# Reshaping a minibinder against a Chloroflexota ATP-binding protein

The target is an ATP-binding protein from a Chloroflexota bacterium, or possibly one domain of it: MSRRLVIVAGAPATGKTTLARELGESLELPVISKDDIKEALAAPFPTGDLDWSRQLGVAAYSVLFTVAHHVLAGGQGLILESNFRCGISEPPLRALAALAPTVLIVCRTPVSRERFAERAARGRHRVHIDSAVLEEWTGDDSVFQIDIGTPRLVVETTKGYEPDFERIVTFTRDASVPER

The starting design is a 67-residue, three-helix minibinder: MVEEMLEKLEKIIEKAFEVKGENFEELMEKIEEFLEILEEFYEDYESGKDPEKTKKKFEEKAEEMMR

Backbone model:
């Protein structure tokens, strides 16, 4: 398996988790999501407030980046999925990108806040305090439009994918390893 | 506390990747060391010790681990 790093990013509720899983199947790459790690870290704690949840989020990123570094240094590739934030996530992501050919996919949709509000009303794992996050979110999507200087593709996710899935796979495959 | 977190993380990582003997154990040891600091943070926070200093110490260690 070729060593490559695929980063799937975007605001909450943009469909990035679904896209990451589909890419993982098509490219035969393991997918690691920050939210899965965060939920694992929450297991021994009683449900807390937003500050507790955010501290577990910080811890989840540390674990995520440590795993990614180890996997890449060991010669394997992977897909990382999270809502990476401008001003915070770029330095550790650039450090990982120095270890392997890297592609960044950024999911976007103008209805992400509406979809997030629907998710907050339904609920999910107790560590995600989505109603409190929704109250603090200004709707400014620009904070999730990360760019780290690698090949980058913006995917509109409002109605399926634009560009379509086959194009996303081709872009990812071509941009991350051109050693012939 | 650490044991439960480590068990769940081990399953996530093992499921995602091929198991690599000593290489995998080294990764899990690094994660375990970090989780012990997270447990210390939670105990200090719950006991009502200086929560801002405890939070800052945890954030510093989390950043250090990524290097």
């Amino acid at each position: 398996m070729s060593r490559r790093l695929v980063i799937v990013a975007g605001a909450p509720a943009t469909g990035k988790t679904t896209l990451a899983r589909e890419l993982g199947e098509s490219l035969e790459l393991p997918v690691i999501s920050k939210d899965d790690i965060k939920e694992a870290l929450a297991a021994p704690f009683p449900t807390g407030d937003l500050d507790w949840s955010r501290q577990l989020g910080v811890a989840a990123y540390s674990v995520l980046f440590t795993v990614a570094h180890h996997v890449l240094a060991g010669g394997q590739g992977l897909i990382l999925e999270s809502n990476f934030r401008c001003g915070i996530s770029e330095p550790p992501l650039r450090a990982l990108a120095a270890l392997a050919p890297t592609v960044l996919i950024v999911c976007r949709t103008p209805v992400s806040r509406e979809r997030f509000a629907e998710r907050a009303a339904r609920g999910r794992h107790r560590v995600h305090i989505d109603s409190a996050v929704l109250e603090e979110w200004t709707g400014d999507d620009s904070v999730f439009q990360i760019d780290i200087g690698t090949p980058r593709l913006v995917v509109e996710t409002t109605k399926g994918y634009e560009p379509d899935f086959e194009r996303i796979v081709t872009f990812t495959r071509d941009a991350s390893v051109p050693e012939r | 506390m650490v044991e439960e977190m480590l068990e769940k993380l081990e399953k996530i990582i093992e499921k995602a990747f091929e198991v690599k003997g000593e290489n995998f154990e080294e990764l899990m040891e690094k994660i375990e060391e970090f989780l012990e600091i997270l447990e210390e943070f939670y105990e200090d926070y719950e006991s009502g010790k200086d929560p801002e200093k405890t939070k800052k110490k945890f954030e510093e260690k989390a950043e250090e681990m990524m290097r």

The site is largely helical. It runs from the target's P30 and I32, past a nonpolar stretch around A40 to F45, to a helix carrying D51, W52, A59, V63 and H70. All structures and outcomes here are computed by a model, and none has been tested by experiment.

Edits always refer to binder residues. Each candidate is built from and compared with the parent, the best design up to that point.

## The central face and the binder's N-terminus

What does F34N do in helix 2, where the phenylalanine rests on target A59, S62 and V63? It is predicted to be deleterious. The model finds no reliable binding pose, probably because a small polar amide cannot cover this mostly nonpolar patch.

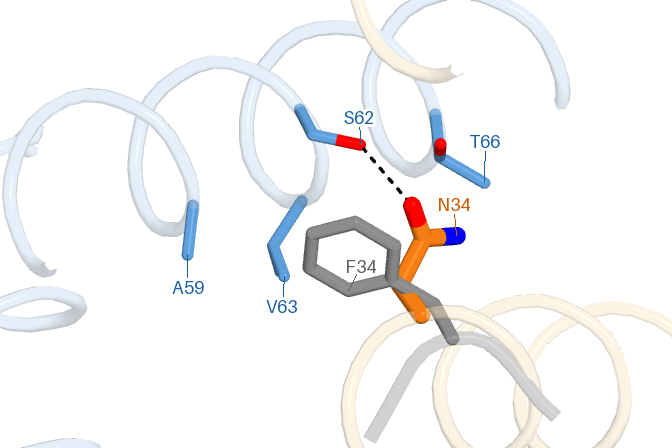
F34N beside target A59, S62, V63 and T66, with the old side chain gray, the new one orange and the target blue. The close-ups each come from a single predicted structure, whose polar contacts are dashed; some don't hold up in repeat predictions, and the text doesn't count them.

How does L9I+L38T fare, when L9 touches target I37, A40 and V63, and L38 touches target L56 and A59? It ranks lower, and its placement is uncertain. Both new residues branch close to the backbone, and threonine adds polarity, so either could disturb the packing.

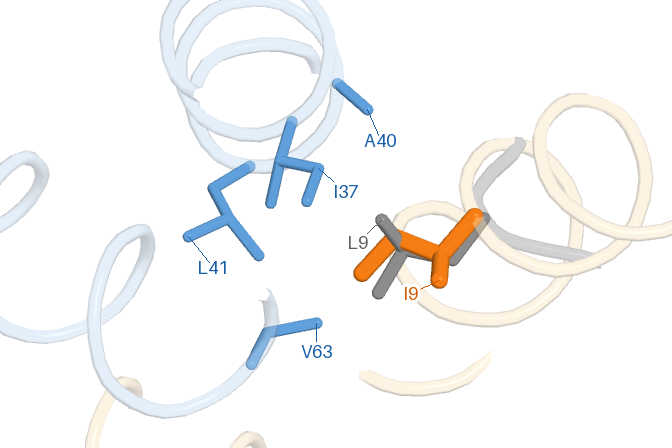
L9I with target I37, A40, L41 and V63.

What about L9Q+L27F, which changes the same L9 along with a leucine lying against target T66, V67 and H70? Predicted binding is much weaker, with no dependable pose. Burying glutamine among nonpolar residues is a plausible cost, though its effect is not isolated.

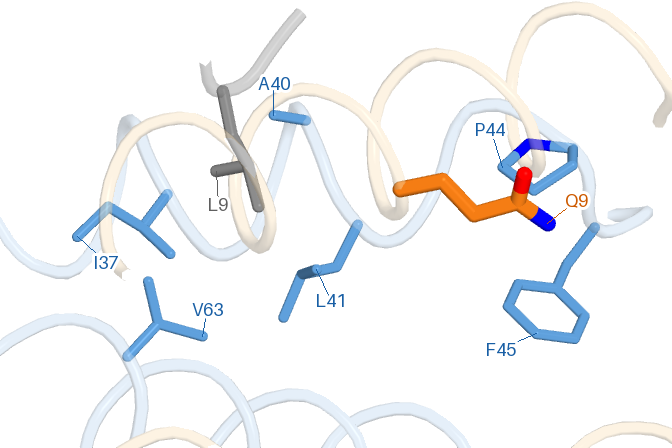
L9Q overlaid on the parent's pose, with target I37, A40, L41, P44, F45 and V63.

M1 lies on target P44 and F45, while K20 has no regular partner, so what follows from M1F+K20N? The candidate is far less likely to bind, by the model. Without a trustworthy pose, contacts cannot show which edit is responsible.

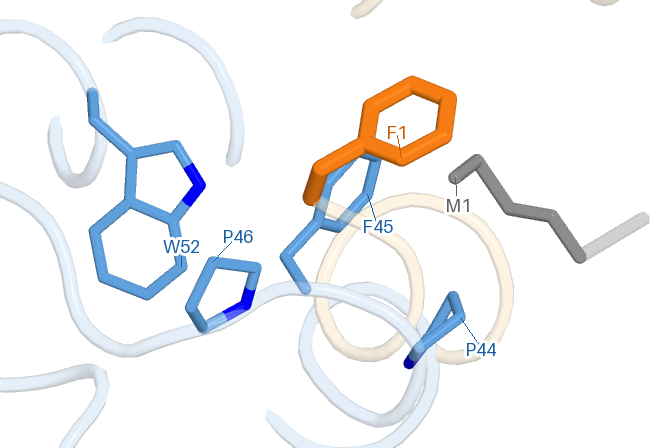
M1F overlaid on the parent's pose, with target P44, F45, P46 and W52.

## The edges of the site

What happens with E18K+K55G, given that E18 has no stable contact and K55 forms a salt bridge with target D51 and touches target Q55? Predicted binding is much stronger, and this candidate becomes the parent. K18 reaches target Q76, while G55 gives up the lysine's contacts. In helix 1, I12 gains target I32 and I37 and A16 gains target P30, as F17 leaves target P30 and I32. The binder may be settling into a better fit, but neither edit can take the credit alone.

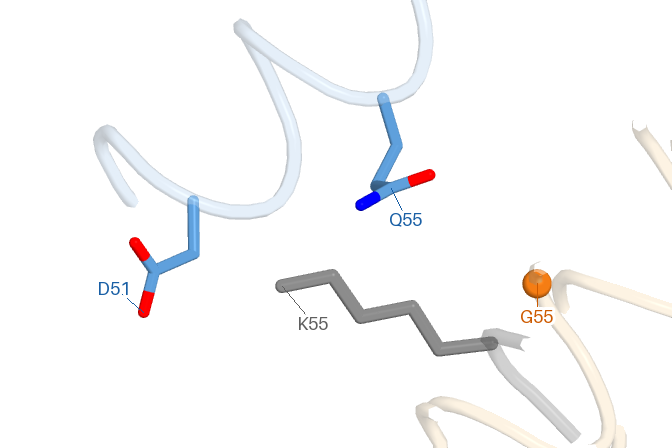
K55G with target D51 and Q55.

Does L27F+F58L matter, with L27 on target T66, V67 and H70 and F58 on target A59? It is predicted to be neutral, so the parent stays. F27 keeps the same partners, L58 loses steady contact, and the binder's M66 picks up target H69. Losses and gains may cancel.

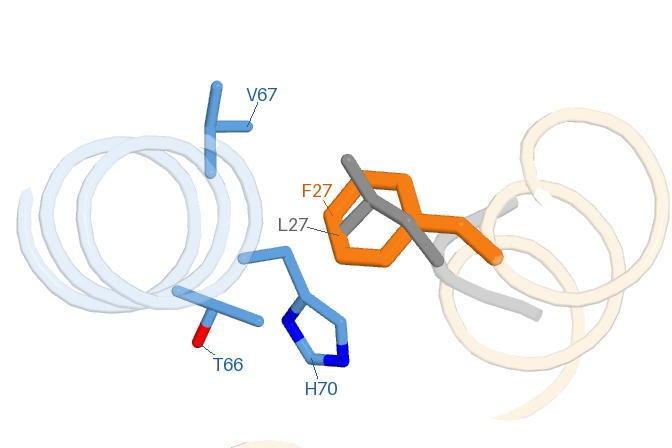
L27F with target T66, V67 and H70.

A16 touches target P30 and makes a backbone hydrogen bond to target Q76, while Y45 lies on target W52 and hydrogen-bonds to its backbone and to target D49. What does A16V+Y45R bring? The pair is predicted to be beneficial and is carried forward. V16 covers target P30, I32 and V71. R45 stays on target W52 and forms salt bridges with target D49 and D51. A positive charge suits that acidic edge, and valine suits the nonpolar patch, though both arrive together.

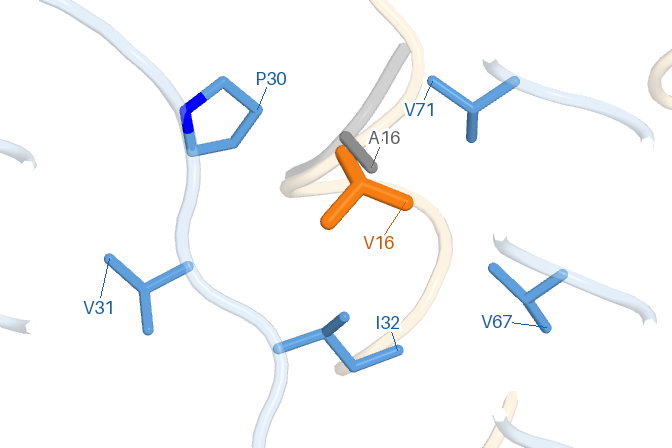
A16V with target P30, V31, I32, V67 and V71.

## Along helix 2

Where does L27A+L38I rank, with L27 on target T66, V67 and H70 and L38 now on target F45 and L56? It ranks about level with the parent, which is retained. A27 touches only target H70, while I38 meets target L41, F45 and A59. The binder's I31 gains target V63, so the packing seems to be redistributed.

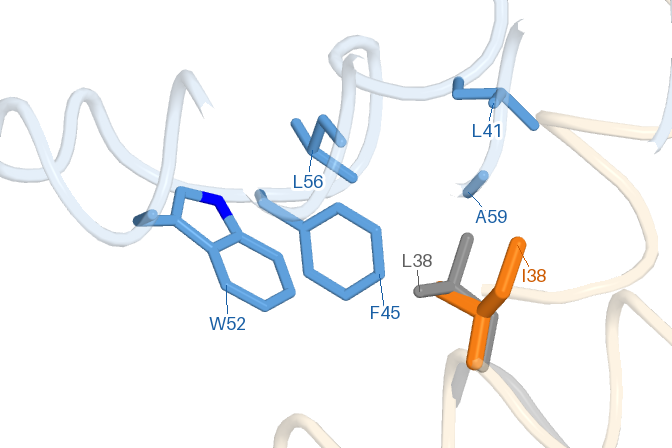
L38I with target L41, F45, W52, L56 and A59.

What does F41Y do to a ring that sits against target W52 and Q55? Predicted binding is essentially unchanged, and the edit is not kept. Tyrosine has the same partners and adds no hydrogen bond to the target, suggesting that the ring does the work.

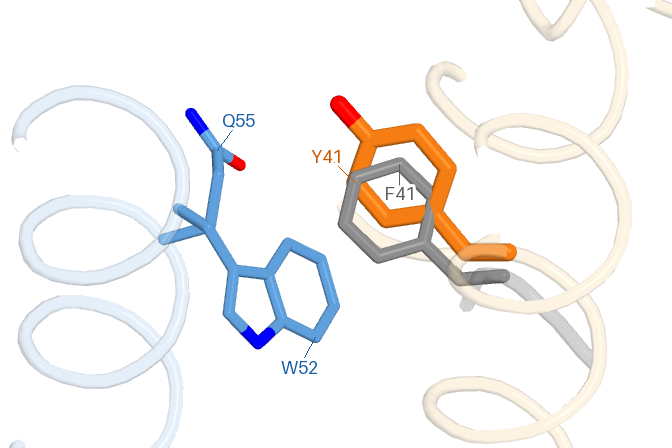
F41Y with target W52 and Q55.

How about F34Y+E59S, where F34 contacts target A59 and V63, and E59 only grazes target V58? This candidate ranks lower. Y34 keeps its partners and hydrogen-bonds to target S62, but the binder's A62 and M65 lose their contacts with that serine. S59 makes no steady contact. The hydroxyl may displace useful interactions, although E59S could also contribute.

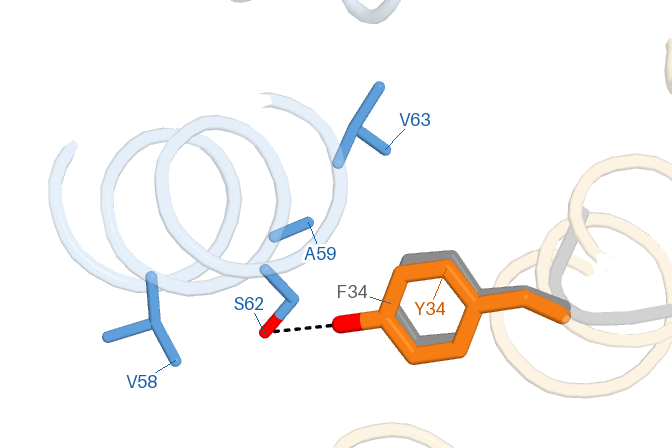
F34Y with target V58, A59, S62 and V63.

What does L38I do by itself to the leucine on target F45 and L56? It is predicted to be neutral and is set aside. Isoleucine again trades target L56 for L41 and A59, so this position appears to accept either nonpolar shape.

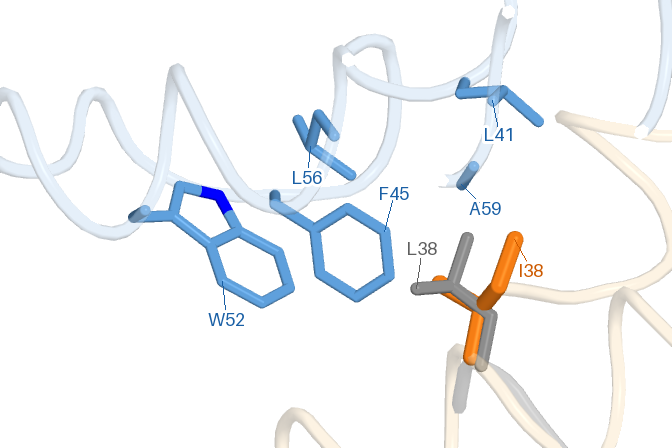
L38I alone, with target L41, F45, W52, L56 and A59.

## Helix 1 and its surroundings

V16 touches target P30, I32 and V71, and Y42 touches target F45, P46 and W52. How do the larger rings of V16Y+Y42W fare? Predicted binding is weaker. Both keep their partners, and Y16 also packs on target V31 and hydrogen-bonds to its backbone, while the binder's N23 stops packing on target H70. Crowding is possible, but the contacts do not clearly explain the decline.

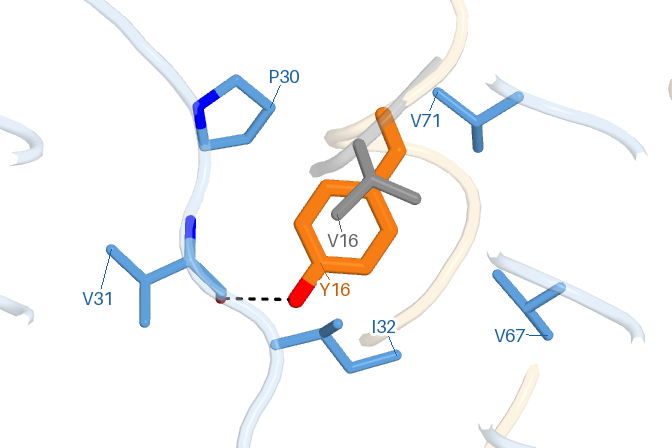
V16Y with target P30, V31, I32, V67 and V71.

What comes of M5W+M65S, when M5 lies on target L41, P44 and F45, and M65 on target S62, V63 and T66? The candidate is less likely to bind, by the model. W5 holds its partners and hydrogen-bonds to the backbone of target L41, but the binder's L9 loses target A40 and L41, and S65 falls out of contact. The bulky ring may shift helix 1, or serine may leave useful surface uncovered.

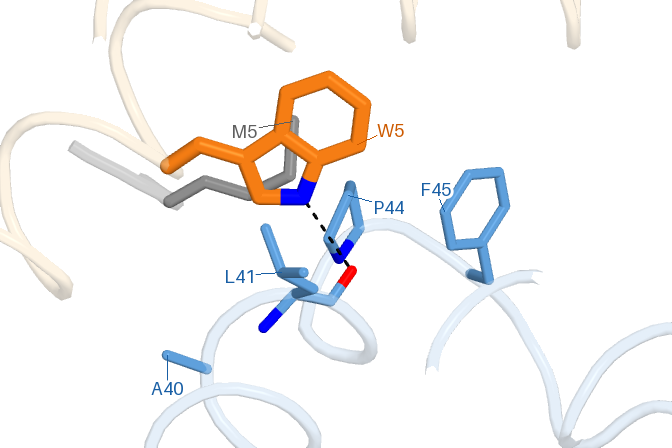
M5W with target A40, L41, P44 and F45.

What is the effect of K8L+V16A, with K8 on target A40 and A43 and V16 on target P30, I32 and V71? It is predicted to be deleterious. L8 retains only target A40, and A16 only target P30. Both side chains are shorter, and this pair alone cannot show which loss matters.

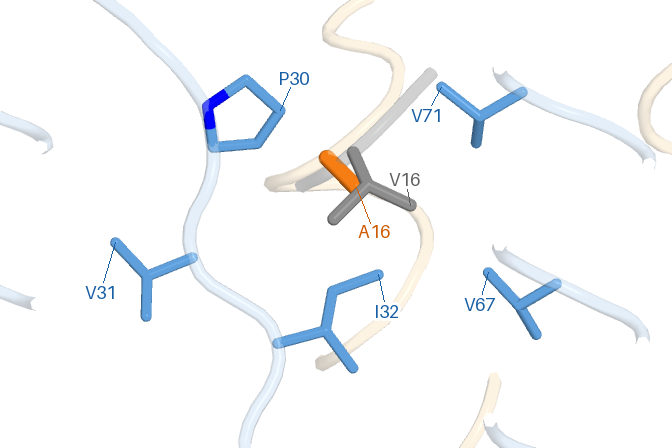
V16A with target P30, V31, I32, V67 and V71.

## Around the rim

Does R67Q make a difference at the binder's C-terminus, where arginine has no lasting target contact? The ranking is about the same, and the parent is kept. Glutamine also finds no partner, which likely explains the indifference.

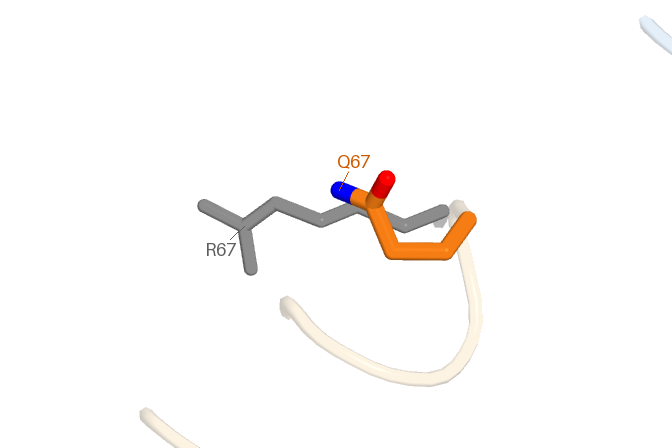
R67Q, with no target residue near enough to be drawn.

What does L27A do alone, shortening the side chain on target T66, V67 and H70? It ranks higher and becomes the parent. A27 keeps only target H70, but the binder's I31 gains target V63, L38 gains target W52 and F58 gains target V58, while some other contacts drop away. A small residue may let the helices settle differently. The same edit was neutral alongside L38I, so its predicted benefit seems to depend on context.

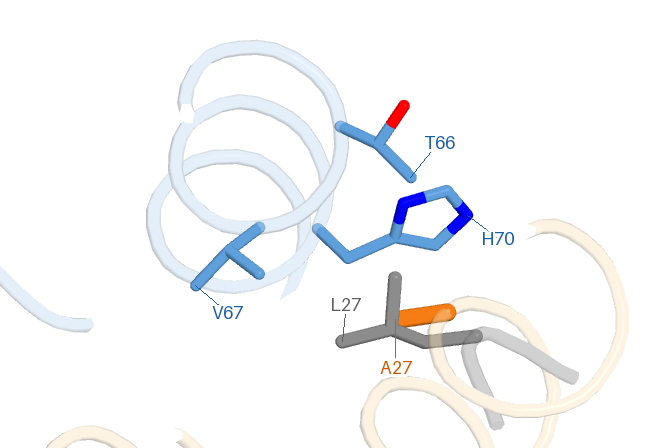
L27A with target T66, V67 and H70.

How does K8I compare with the lysine spanning target A40 and A43? Predicted binding is weaker. Like leucine earlier, isoleucine touches target A40 but misses A43. Lysine's long, flexible chain probably covers both while leaving its charge in water.

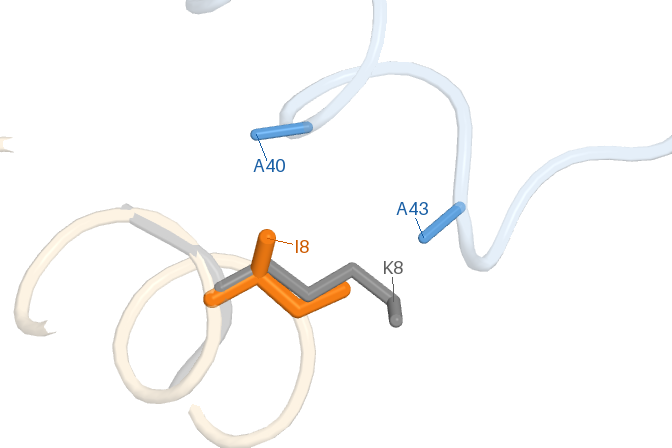
K8I with target A40 and A43.

And V16A alone, in a parent whose valine touches target P30 and V71? It is predicted to be neutral, so valine stays. A16 contacts target P30 and I32, and the binder's I12 moves from target I32 to I37. This points toward Y45R as the source of the earlier gain and K8L as the source of the earlier loss, although the parents differ.

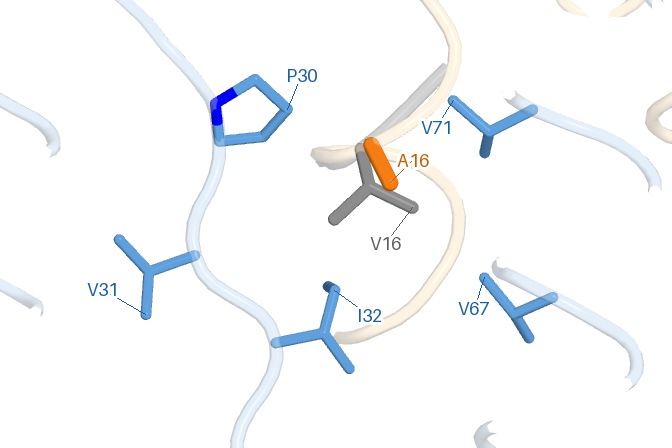
V16A alone, with target P30, V31, I32, V67 and V71.

## What this target wants from a binder

The best design carries A16V+E18K+L27A+Y45R+K55G, ranks far above the start and has a confidently predicted interface: MVEEMLEKLEKIIEKVFKVKGENFEEAMEKIEEFLEILEEFYEDRESGKDPEKTGKKFEEKAEEMMR

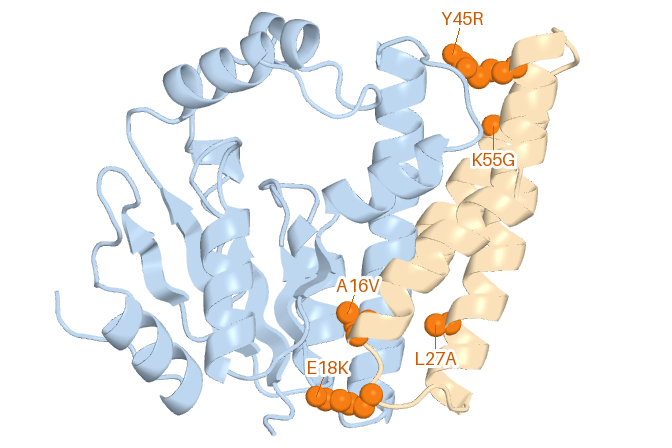
The whole final complex, with the target pale blue, the binder pale orange and the side chains that differ from the start as orange spheres.

The predictions favor a nonpolar center. Binder F34 covers target A59, S62 and V63, and L9 lies on target I37 and A40. Leucine or isoleucine serves at binder position 38, and phenylalanine or tyrosine at 41, against target W52 and Q55. Binder M1, M5 and M65 are best retained, although each was changed only within a pair.

At the edges, the model favors binder R45 facing target D49 and D51, and K18 near target Q76 together with G55. It prefers lysine's reach at binder position 8, alanine at 27, and a small nonpolar residue at 16.

The predictions argue against polar residues in the center, especially at binder position 34, and against shorter branched chains at 8. Larger rings at binder positions 1, 5, 16 and 42 appear only in lower-ranking pairs and deserve caution. An added hydrogen bond is no guarantee of stronger predicted binding, particularly when neighboring contacts are lost.